# Engineering an antibody Fv against sporulation protein YqfC

The target is sporulation protein YqfC from Clostridia: MSWEPKKTAVSALGLPRDVILGDVLISFVGRSQVNVENYRSILIYTDTLIKLQARNCKVVIHGARLKIDYYTAEEMKITGQVGSLEFET

The starting Fv has these heavy (VH) and light (VL) domains: VH: EVQLQQSGPELVKPGASVKISCKASGYDITESAMNWVKQSHGKSLEWIGDILPSVDLTSYNQKFKARATLTVDKSSSTAYMELRSLTSEDSAVYYCVKINFDIDRGRLIAVWGTGTTVTVSS VL: DIVMTQSPASLAVSLGQRATISCRASKSLTHRGRNKLHWYQQKPGQPPKLLIYLASKLYSGVPVRFSGSGSGTDFTLNIHPVEEEDVATYYCQHRGRTQLTFGSGTKLEIK

Computed backbone of the complex, before any changes:
């Protein structure tokens, strides 16, 4: 089985990276909001610590008055006073 | 194989409450959100809410928020939906539904329970 | 909240012909290239079953005569050729940030 590498490479490169690889996507609105996409599960949820399982890492968010404002199977919105975010392998 | 077995039919009086069970097998009930859906005789499907058992987090359709309570007993792998202050409009089939997204395979998974018929007598 | 409108409410199709079912959303359901609209089939007396996810991807075990298309606000389910076992009601579904919403349903019959 063979196919043209150029077409295949262009097609693969034409897709958003998160669609192909399932990488966790994290975005911030200052220190008051964190949006997380492509997480697998919520491991810990307290008002000072939120820990999420992603494909290749864990995402650990420290802060105060942390709240998951909404979640779906694919994304969540975290509000509160965000102190730090770190990755664990 | 993932299976969701619901409790049997209920006949209740107006003003009463009902608590429907949904026993999960074939997976760890804490792995994904459990959803509840109402299907009226006119065939419309309405989402009641969901519960994420690992962190006991719930979301509700505002229509049901004042009257519905979702819980999970992790030790028995059983989800519950309680609906209070019943009226004839609550006569319906109620489903539990496991809905999750398998990131590794890029696919949605949806498994529906067997359904529980609730009849509110006048 | 997102409103989803299905059309037609019912249709009758001869065996072997094409059935086309539409779902229109009040807001775009496309996010980062994902079309977050799903189709379910409910045969009489049974719970719904997932048929197509992310607008166009067939769920495991679904015959290839089912296909989905669309993006943004307009989505279509096609069944070709229609077979007798396809008598069912079809629902579109979307999960938004705070609400999970179903379309009103489309009943397919054999004429």
């Amino acid at each position: 089985m063979s196919w043209e590498p150029k077409k295949t490479a262009v097609s693969a490169l034409g897709l958003p990276r998160d669609v192909i690889l399932g990488d966790v996507l994290i975005s911030f609105v200052g220190r008051s909001q964190v949006n997380v996409e492509n997480y697998r599960s919520i491991l810990i949820y307290t008002d000072t610590l939120i820990k999420l399982q992603a494909r290749n890492c864990k995402v650990v968010i420290h802060g105060a008055r942390l709240k998951i404002d909404y979640y779906t199977a694919e994304e969540m919105k975290i509000t509160g006073q965000v102190g730090s975010l770190e990755f664990e392998t | 194989e993932v299976q969701l077995q619901q409790s049997g039919p209920e006949l209740v009086k107006p003003g009463a409450s009902v608590k429907i069970s949904c026993k999960a097998s074939g997976y760890d009930i804490t792995e994904s959100a459990m959803n509840w859906v109402k299907q009226s005789h006119g065939k419309s499907l309405e989402w009641i809410g969901d519960i994420l058992p690992s962190v006991d987090l719930t979301s509700y359709n505002q229509k049901f928020k004042a009257r519905a309570t979702l819980t999970v007993d992790k030790s028995s792998s059983t989800a519950y939906m309680e609906l209070r202050s019943l009226t004839s409009e609550d006569s319906a089939v109620y489903y539990c539904v496991k809905i999750n997204f398998d990131i590794d395979r890029g696919r949605l998974i949806a498994v529906w329970g067997t359904g529980t018929t609730v009849t509110v007598s006048s | 909240d997102i409103v989803m409108t299905q059309s037609p409410a019912s249709l009758a199709v001869s065996l072997g012909q094409r059935a086309t079912i539409s779902c229109r959303a009040s807001k775009s359901l496309t996010h980062r290239g994902r079309n977050k609209l799903h189709w379910y089939q409910q045969k009489p007396g049974q719970p719904p079953k997932l048929l197509i996810y992310l607008a166009s991807k067939l769920y495991s075990g679904v015959p290839v005569r089912f296909s989905g298309s669309g993006s943004g606000t307009d989505f279509t389910l096609n069944i070709h050729p229609v077979e007798e076992e396809d008598v069912a009601t079809y629902y579109c579904q979307h999960r938004g940030r705070t609400q999970l919403t179903f379309g009103s349903g489309t009943k397919l019959e054999i004429k």

The site lies mainly on target strands and adjoining loops. Heavy CDR-H2 covers a hydrophobic patch of target I42, Y45, I68 and Y71, while CDR-H3 reaches target N38, R40, R55 and E74. The light chain brings basic side chains to target E37, E74 and E75, and also meets target Y70 and T72.

Numbering is sequential along each chain rather than by an antibody scheme, and Fv residues are labelled heavy or light. All structures and effects on binding are computed from a model of the interface, not measured. Each variant is built on, and compared with, the template: the best design so far.

1. Heavy D104G with light G96S is predicted to weaken binding. Heavy D104 forms salt bridges with target R40 and R55, whereas glycine keeps no lasting contact. Light position 96 only grazes target T72 either way, so the lost charge pairing is the likelier cause. The starting design remains the template.

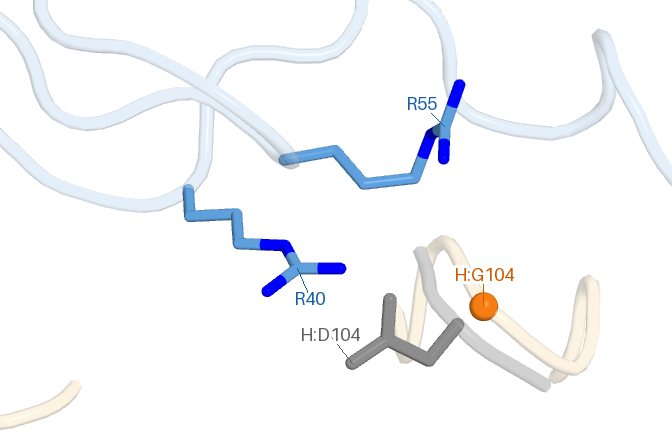
Heavy D104G is shown near target R40 and R55, with the old side chain gray, the new one orange and target residues blue. These views use one predicted model apiece and draw its polar contacts as dashes; the discussion ignores those that don't recur across predictions.

2. The variant bearing heavy D50Y, L57I and S59V with light R97F falls far below the template in the prediction. In the template, heavy D50 and the backbone of heavy L57 hydrogen-bond to target Y71, heavy S59 lies beside it, and light R97 engages target Y70 and E75. The variant cannot be placed reliably, so its contacts are unknown; disturbing the surroundings of target Y71 is a plausible cause.

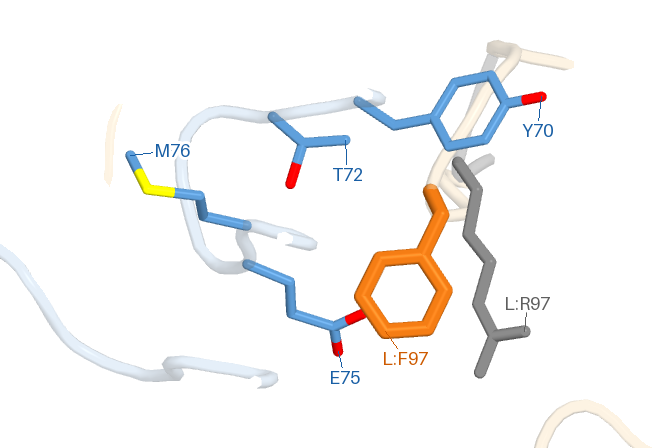
Light R97F is shown with target Y70, T72, E75 and M76.

3. With light R95M and T98Y, the Fv is expected to engage the target about as tightly as the template does. Methionine gives up the arginine's hydrogen bond to the target Y71 backbone and rests against target A73 instead of T72. The new tyrosine hydrogen-bonds to target D69 and packs against Y70. Gain and loss may cancel, and the template is unchanged.

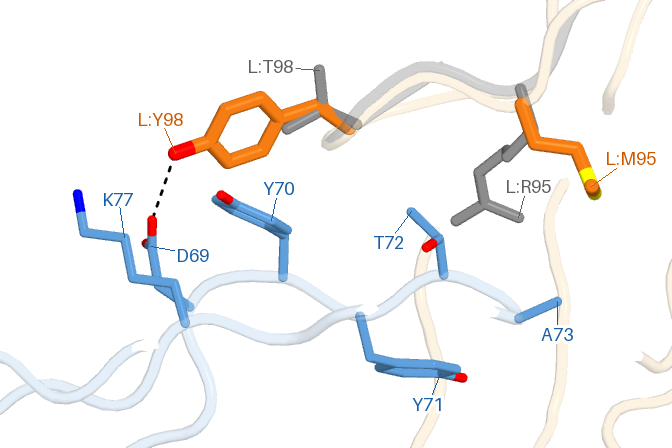
Light R95M and T98Y appear beside the target stretch from D69 to A73.

4. Heavy V55F with light R32Y lowers predicted affinity. The phenylalanine extends the valine's packing on target I42 and Y45 to L43 and I44, but heavy S54 loses its hydrogen bond to the target I42 backbone, and heavy L57 leaves target I68. Light Y32 forfeits the salt bridge to target E37, although light R34 takes one up. The larger heavy-chain ring may displace its neighbours, showing how added contact can carry a cost.

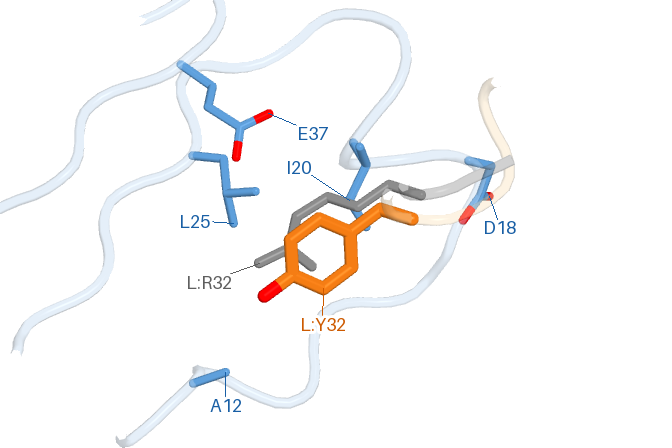
Light R32Y is shown among target A12, I20, L25 and E37.

5. Heavy D50L, I51Y, S59M and D104Y together greatly weaken modelled binding. The first three positions border target Y71, and leucine cannot reproduce the hydrogen bond that heavy D50 makes there. Heavy D104Y removes the charge facing target R40 and R55. No dependable arrangement of the complex emerges, so damage to both regions is only an inference.

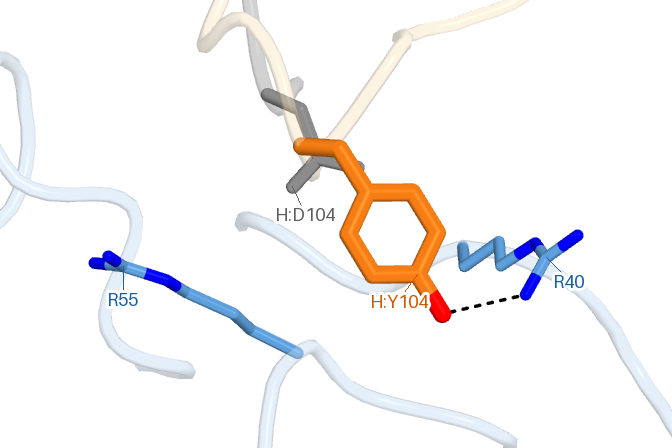
Heavy D104Y is shown with target R40 and R55.

6. The variant bearing heavy I51K, S54N and F101N with light G96S is computed to underperform the template. Heavy N54 preserves the hydrogen bond to the target I42 backbone, and heavy K51 and light S96 remain peripheral. Heavy N101 loses the ring's packing against target E74, while salt bridges to target R55 and E75 disappear elsewhere. These losses may add up, but no single replacement can be blamed.

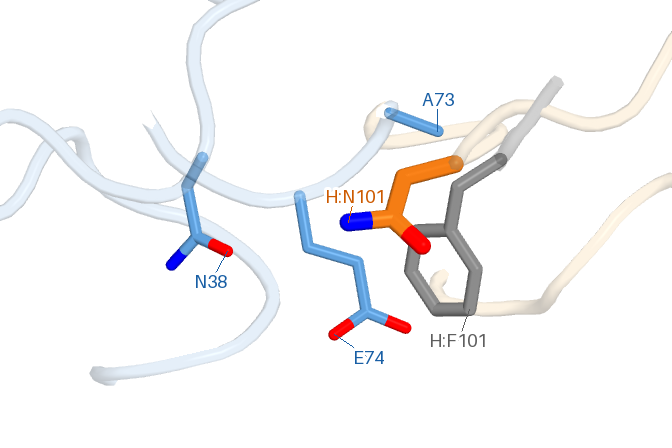
Heavy F101N appears beside target N38, A73 and E74.

7. With heavy I51T and light R95W, the Fv is predicted to engage the target less tightly than the template does. Tryptophan lies against target T72 and A73 but lacks the arginine's hydrogen bond to the Y71 backbone. Heavy T51 loses a marginal contact, and heavy S54 and L57 lose their hydrogen bonds to target I42 and Y71. Either replacement could have shifted how CDR-H2 sits.

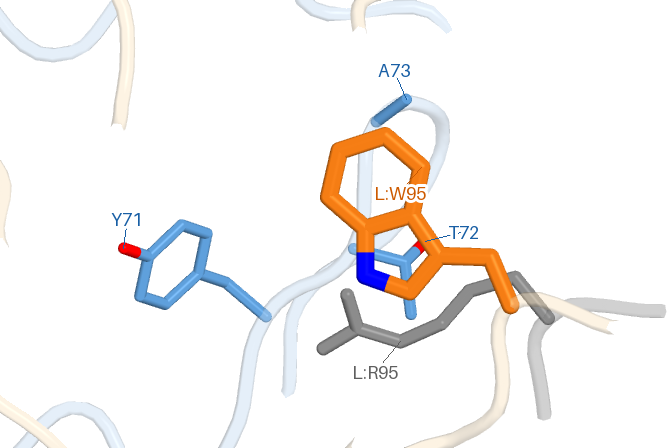
Light R95W is shown with target Y71, T72 and A73.

8. Light R95E with R97L reduces computed affinity. The glutamate hydrogen-bonds to the backbone of target A73 instead of Y71. Leucine still covers target Y70, but loses the hydrogen bond to it and the salt bridge to target E75, which passes to light K36. Removing positive charge and adding a carboxylate near target E74 and E75 may be unfavorable.

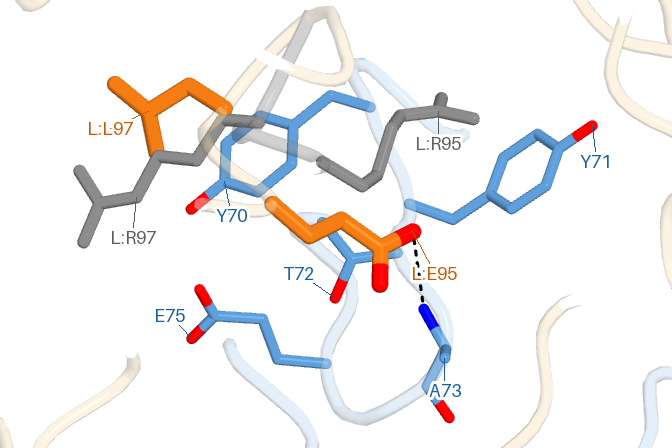
Light R95E and R97L appear with target Y70, Y71, T72, A73 and E75.

9. Heavy T58S, S59T, F101V and I103R have no appreciable effect on predicted binding. The first two keep small hydroxyl side chains at the edge of target Y71. Heavy V101 largely withdraws from target E74, while heavy R103 retains packing against target N38 and R40 and adds hydrogen bonds to the Y39 and A73 backbones. These bonds may offset the missing ring. The template stays as it is.

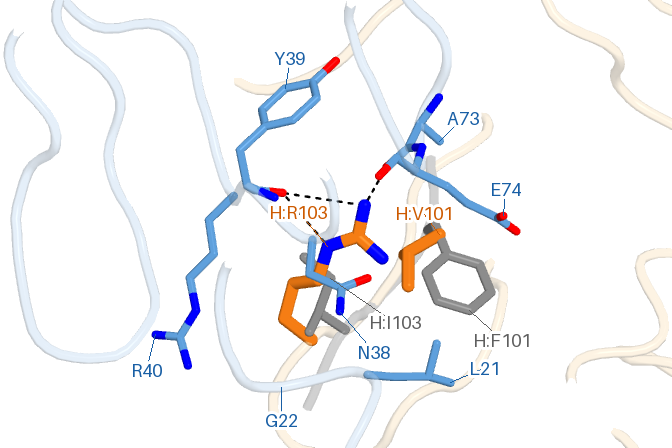
Heavy I103R and F101V are shown near target N38, Y39, R40, A73 and E74.

10. The variant bearing heavy V55L and L57V performs far worse than the template in the model. Originally, heavy V55 fits against target I42 and Y45, and heavy L57 against target Y45, I68 and Y71. The variant has no trustworthy docked structure. Since both replacements preserve hydrophobic character, the result suggests that this patch is sensitive to side-chain length and branching.

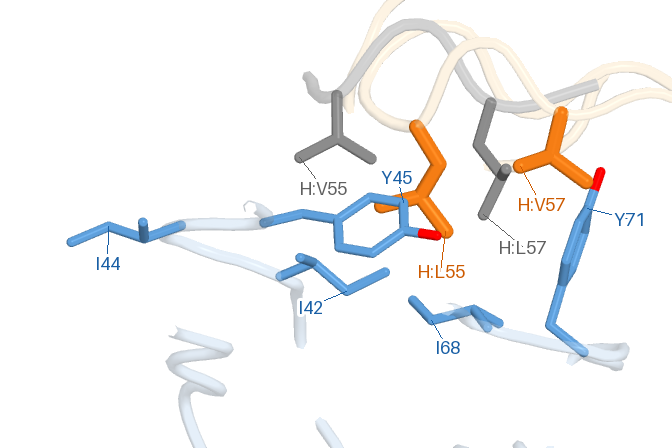
Heavy V55L and L57V appear with target I42, Y45, I68 and Y71.

11. With heavy A33I, L52M and I103V and light R97P, the Fv is expected to engage the target more tightly than the template does. Heavy I33, in CDR-H1, reaches target Y71 and T72, where alanine makes no stable contact. Heavy M52 keeps the packing against target I42 and Y71, and heavy V103 keeps target N38 and R40 but releases Y39. Light P97 rests on target Y70 without the arginine's polar bonds, and light K36 picks up target E75. Filling space beside target Y71 is an attractive explanation, though no replacement is isolated. This variant becomes the template.

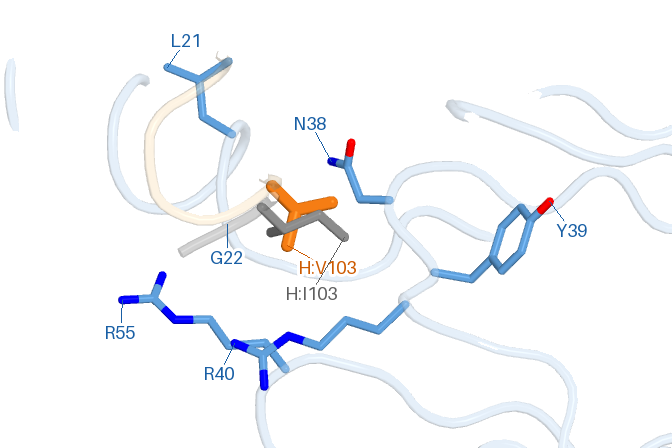
Heavy I103V is shown among target N38, Y39, R40 and R55.

12. Heavy I99V with F101W raises predicted affinity. Tryptophan retains the phenylalanine's packing against target E74, extends it to A73 and hydrogen-bonds to target N38; heavy V103 also gains contact with target R55. Heavy position 99 only brushes target A73 before and after. The indole, offering both a broad face and a hydrogen-bond donor, may suit this partly polar surface, although the replacements are not tested separately. Both are carried forward.

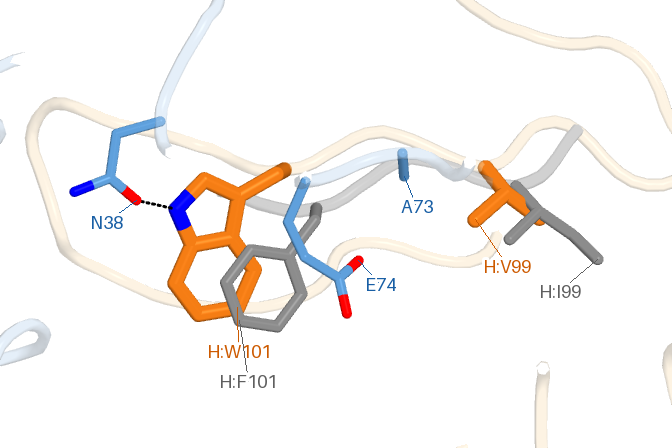
Heavy F101W and I99V appear beside target N38, A73 and E74.

13. Heavy I33A, M52L and W101Y with light K36Y sharply weaken computed binding. The two reversions give up packing around target Y71, and heavy Y101 still covers target A73 and E74 but makes no hydrogen bond to N38. Light Y36 trades a salt bridge with target E75 for hydrogen bonds and packing at T72 and E75. These new contacts apparently cannot repay the combined losses, and the template is retained.

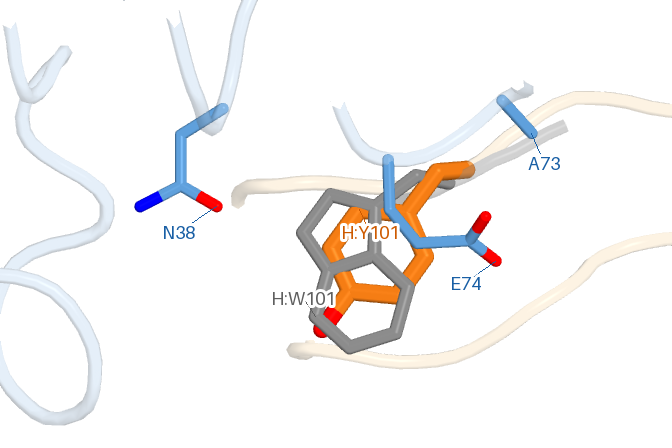
Heavy W101Y is shown with target N38, A73 and E74.

14. The variant bearing light K57L and R95S is predicted to underperform the template. Leucine, in CDR-L2, finds a new contact with target L15. Serine loses both the arginine's hydrogen bond to the target Y71 backbone and its packing against T72. It is probably too short for this position, though the leucine may also contribute.

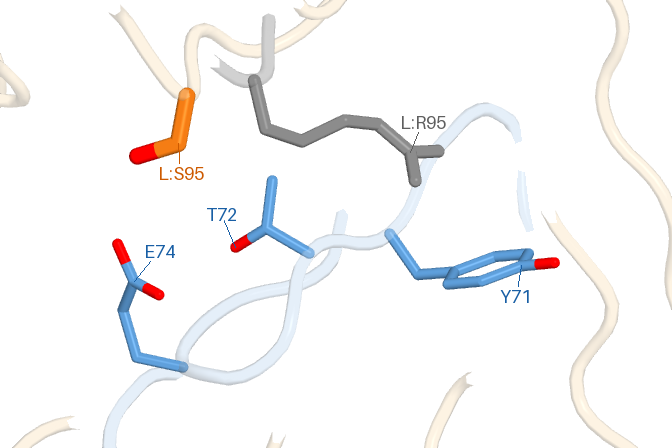
Light R95S appears with target Y71, T72 and E74.

15. With heavy S59L and L108V, the modelled Fv engages the target far less tightly than the template does. Heavy position 59 only skims target Y71 as either residue, and heavy V108 loses faint contact with target A73 and E74. These small contact changes do not explain so large a decline.

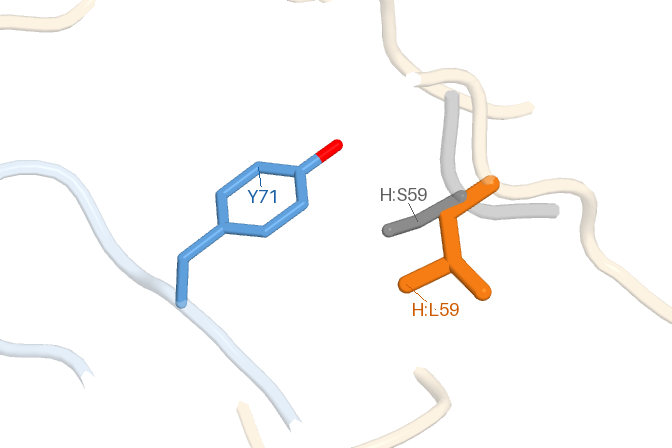
Heavy S59L is shown beside target Y71.

16. Heavy D56G with light R34K improves expected affinity. Heavy position 56 has no persistent target contact in either form, and light K34 gives up the arginine's hydrogen bond to target N38, merely grazing E37. Nearby, light H31 gains a hydrogen bond to target E75, and light R32 bonds to and packs against target N35. The benefit may be indirect, through a rearranged CDR-L1 or a CDR-H2 turn eased by glycine. Both replacements enter the template.

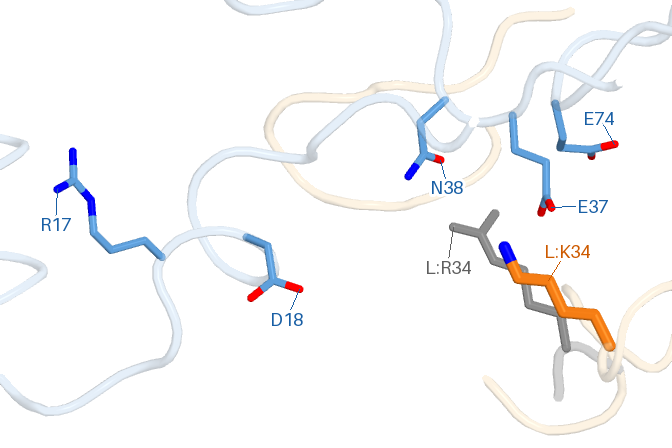
Light R34K is shown among target R17, D18, E37, N38 and E74.

17. Light Y59A with Q99T leaves predicted binding essentially unchanged. Neither position holds a contact with the target before or after, which fits the outcome. Elsewhere, heavy V103 gains packing against target Y39 and light R32 loses its hydrogen bond to target N35. The replacements are not kept.

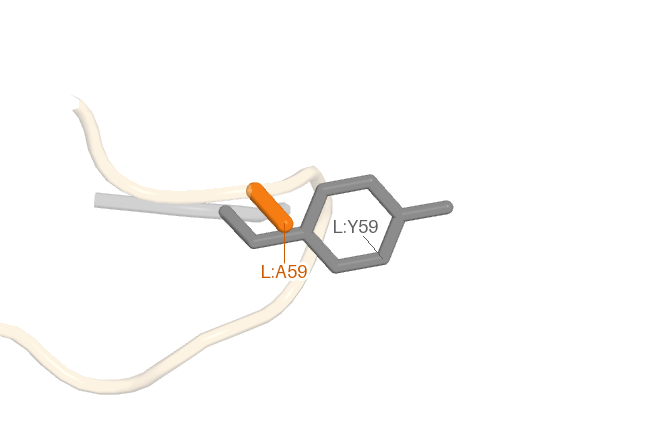
Light Y59A is shown with no target residue close enough to draw.

The best design is variant 16, which carries heavy A33I, L52M, D56G, I99V, F101W and I103V with light R34K and R97P. Its interface is confidently modelled, and its predicted binding is far better than that of the starting Fv.

Its sequence is: VH: EVQLQQSGPELVKPGASVKISCKASGYDITESIMNWVKQSHGKSLEWIGDIMPSVGLTSYNQKFKARATLTVDKSSSTAYMELRSLTSEDSAVYYCVKVNWDVDRGRLIAVWGTGTTVTVSS VL: DIVMTQSPASLAVSLGQRATISCRASKSLTHRGKNKLHWYQQKPGQPPKLLIYLASKLYSGVPVRFSGSGSGTDFTLNIHPVEEEDVATYYCQHRGPTQLTFGSGTKLEIK

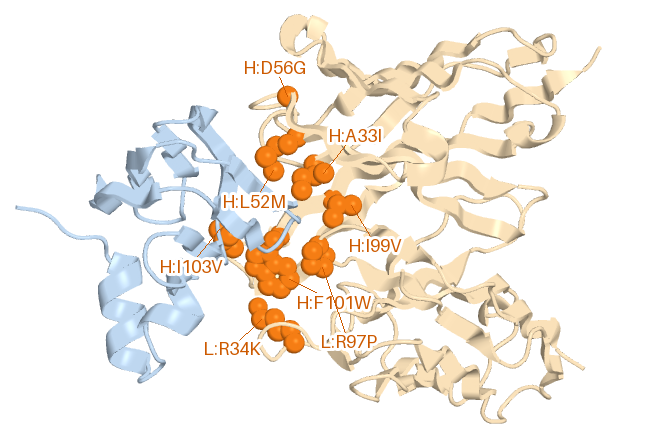
The final complex is shown with the target pale blue, the Fv pale orange and side chains that differ from the start as orange spheres.

The predictions favor a binder that closely surrounds target Y71 and covers the adjoining hydrophobic patch. Heavy I33, M52, V55 and L57 supply the nonpolar surface, while heavy D50, heavy S54 and light R95 supply hydrogen bonds. In CDR-H3, the favored combination is tryptophan at heavy 101 for target N38, A73 and E74, a compact valine at heavy 103, and an acid at heavy 104 facing target R40 and R55. On the light chain, K36 complements target E74 and E75, and H31 and R32 add polar contacts. Light 97 can cover target Y70 without being charged, and light 95 appears to prefer a long, flexible side chain that is not acidic.

The predictions argue against reshaping heavy V55 and L57, removing the acids at heavy 50 and 104, or exchanging the small hydroxyl side chain at heavy 59 for a hydrophobic one. Because every variant combines replacements, these preferences apply most securely to the combinations in which they appear.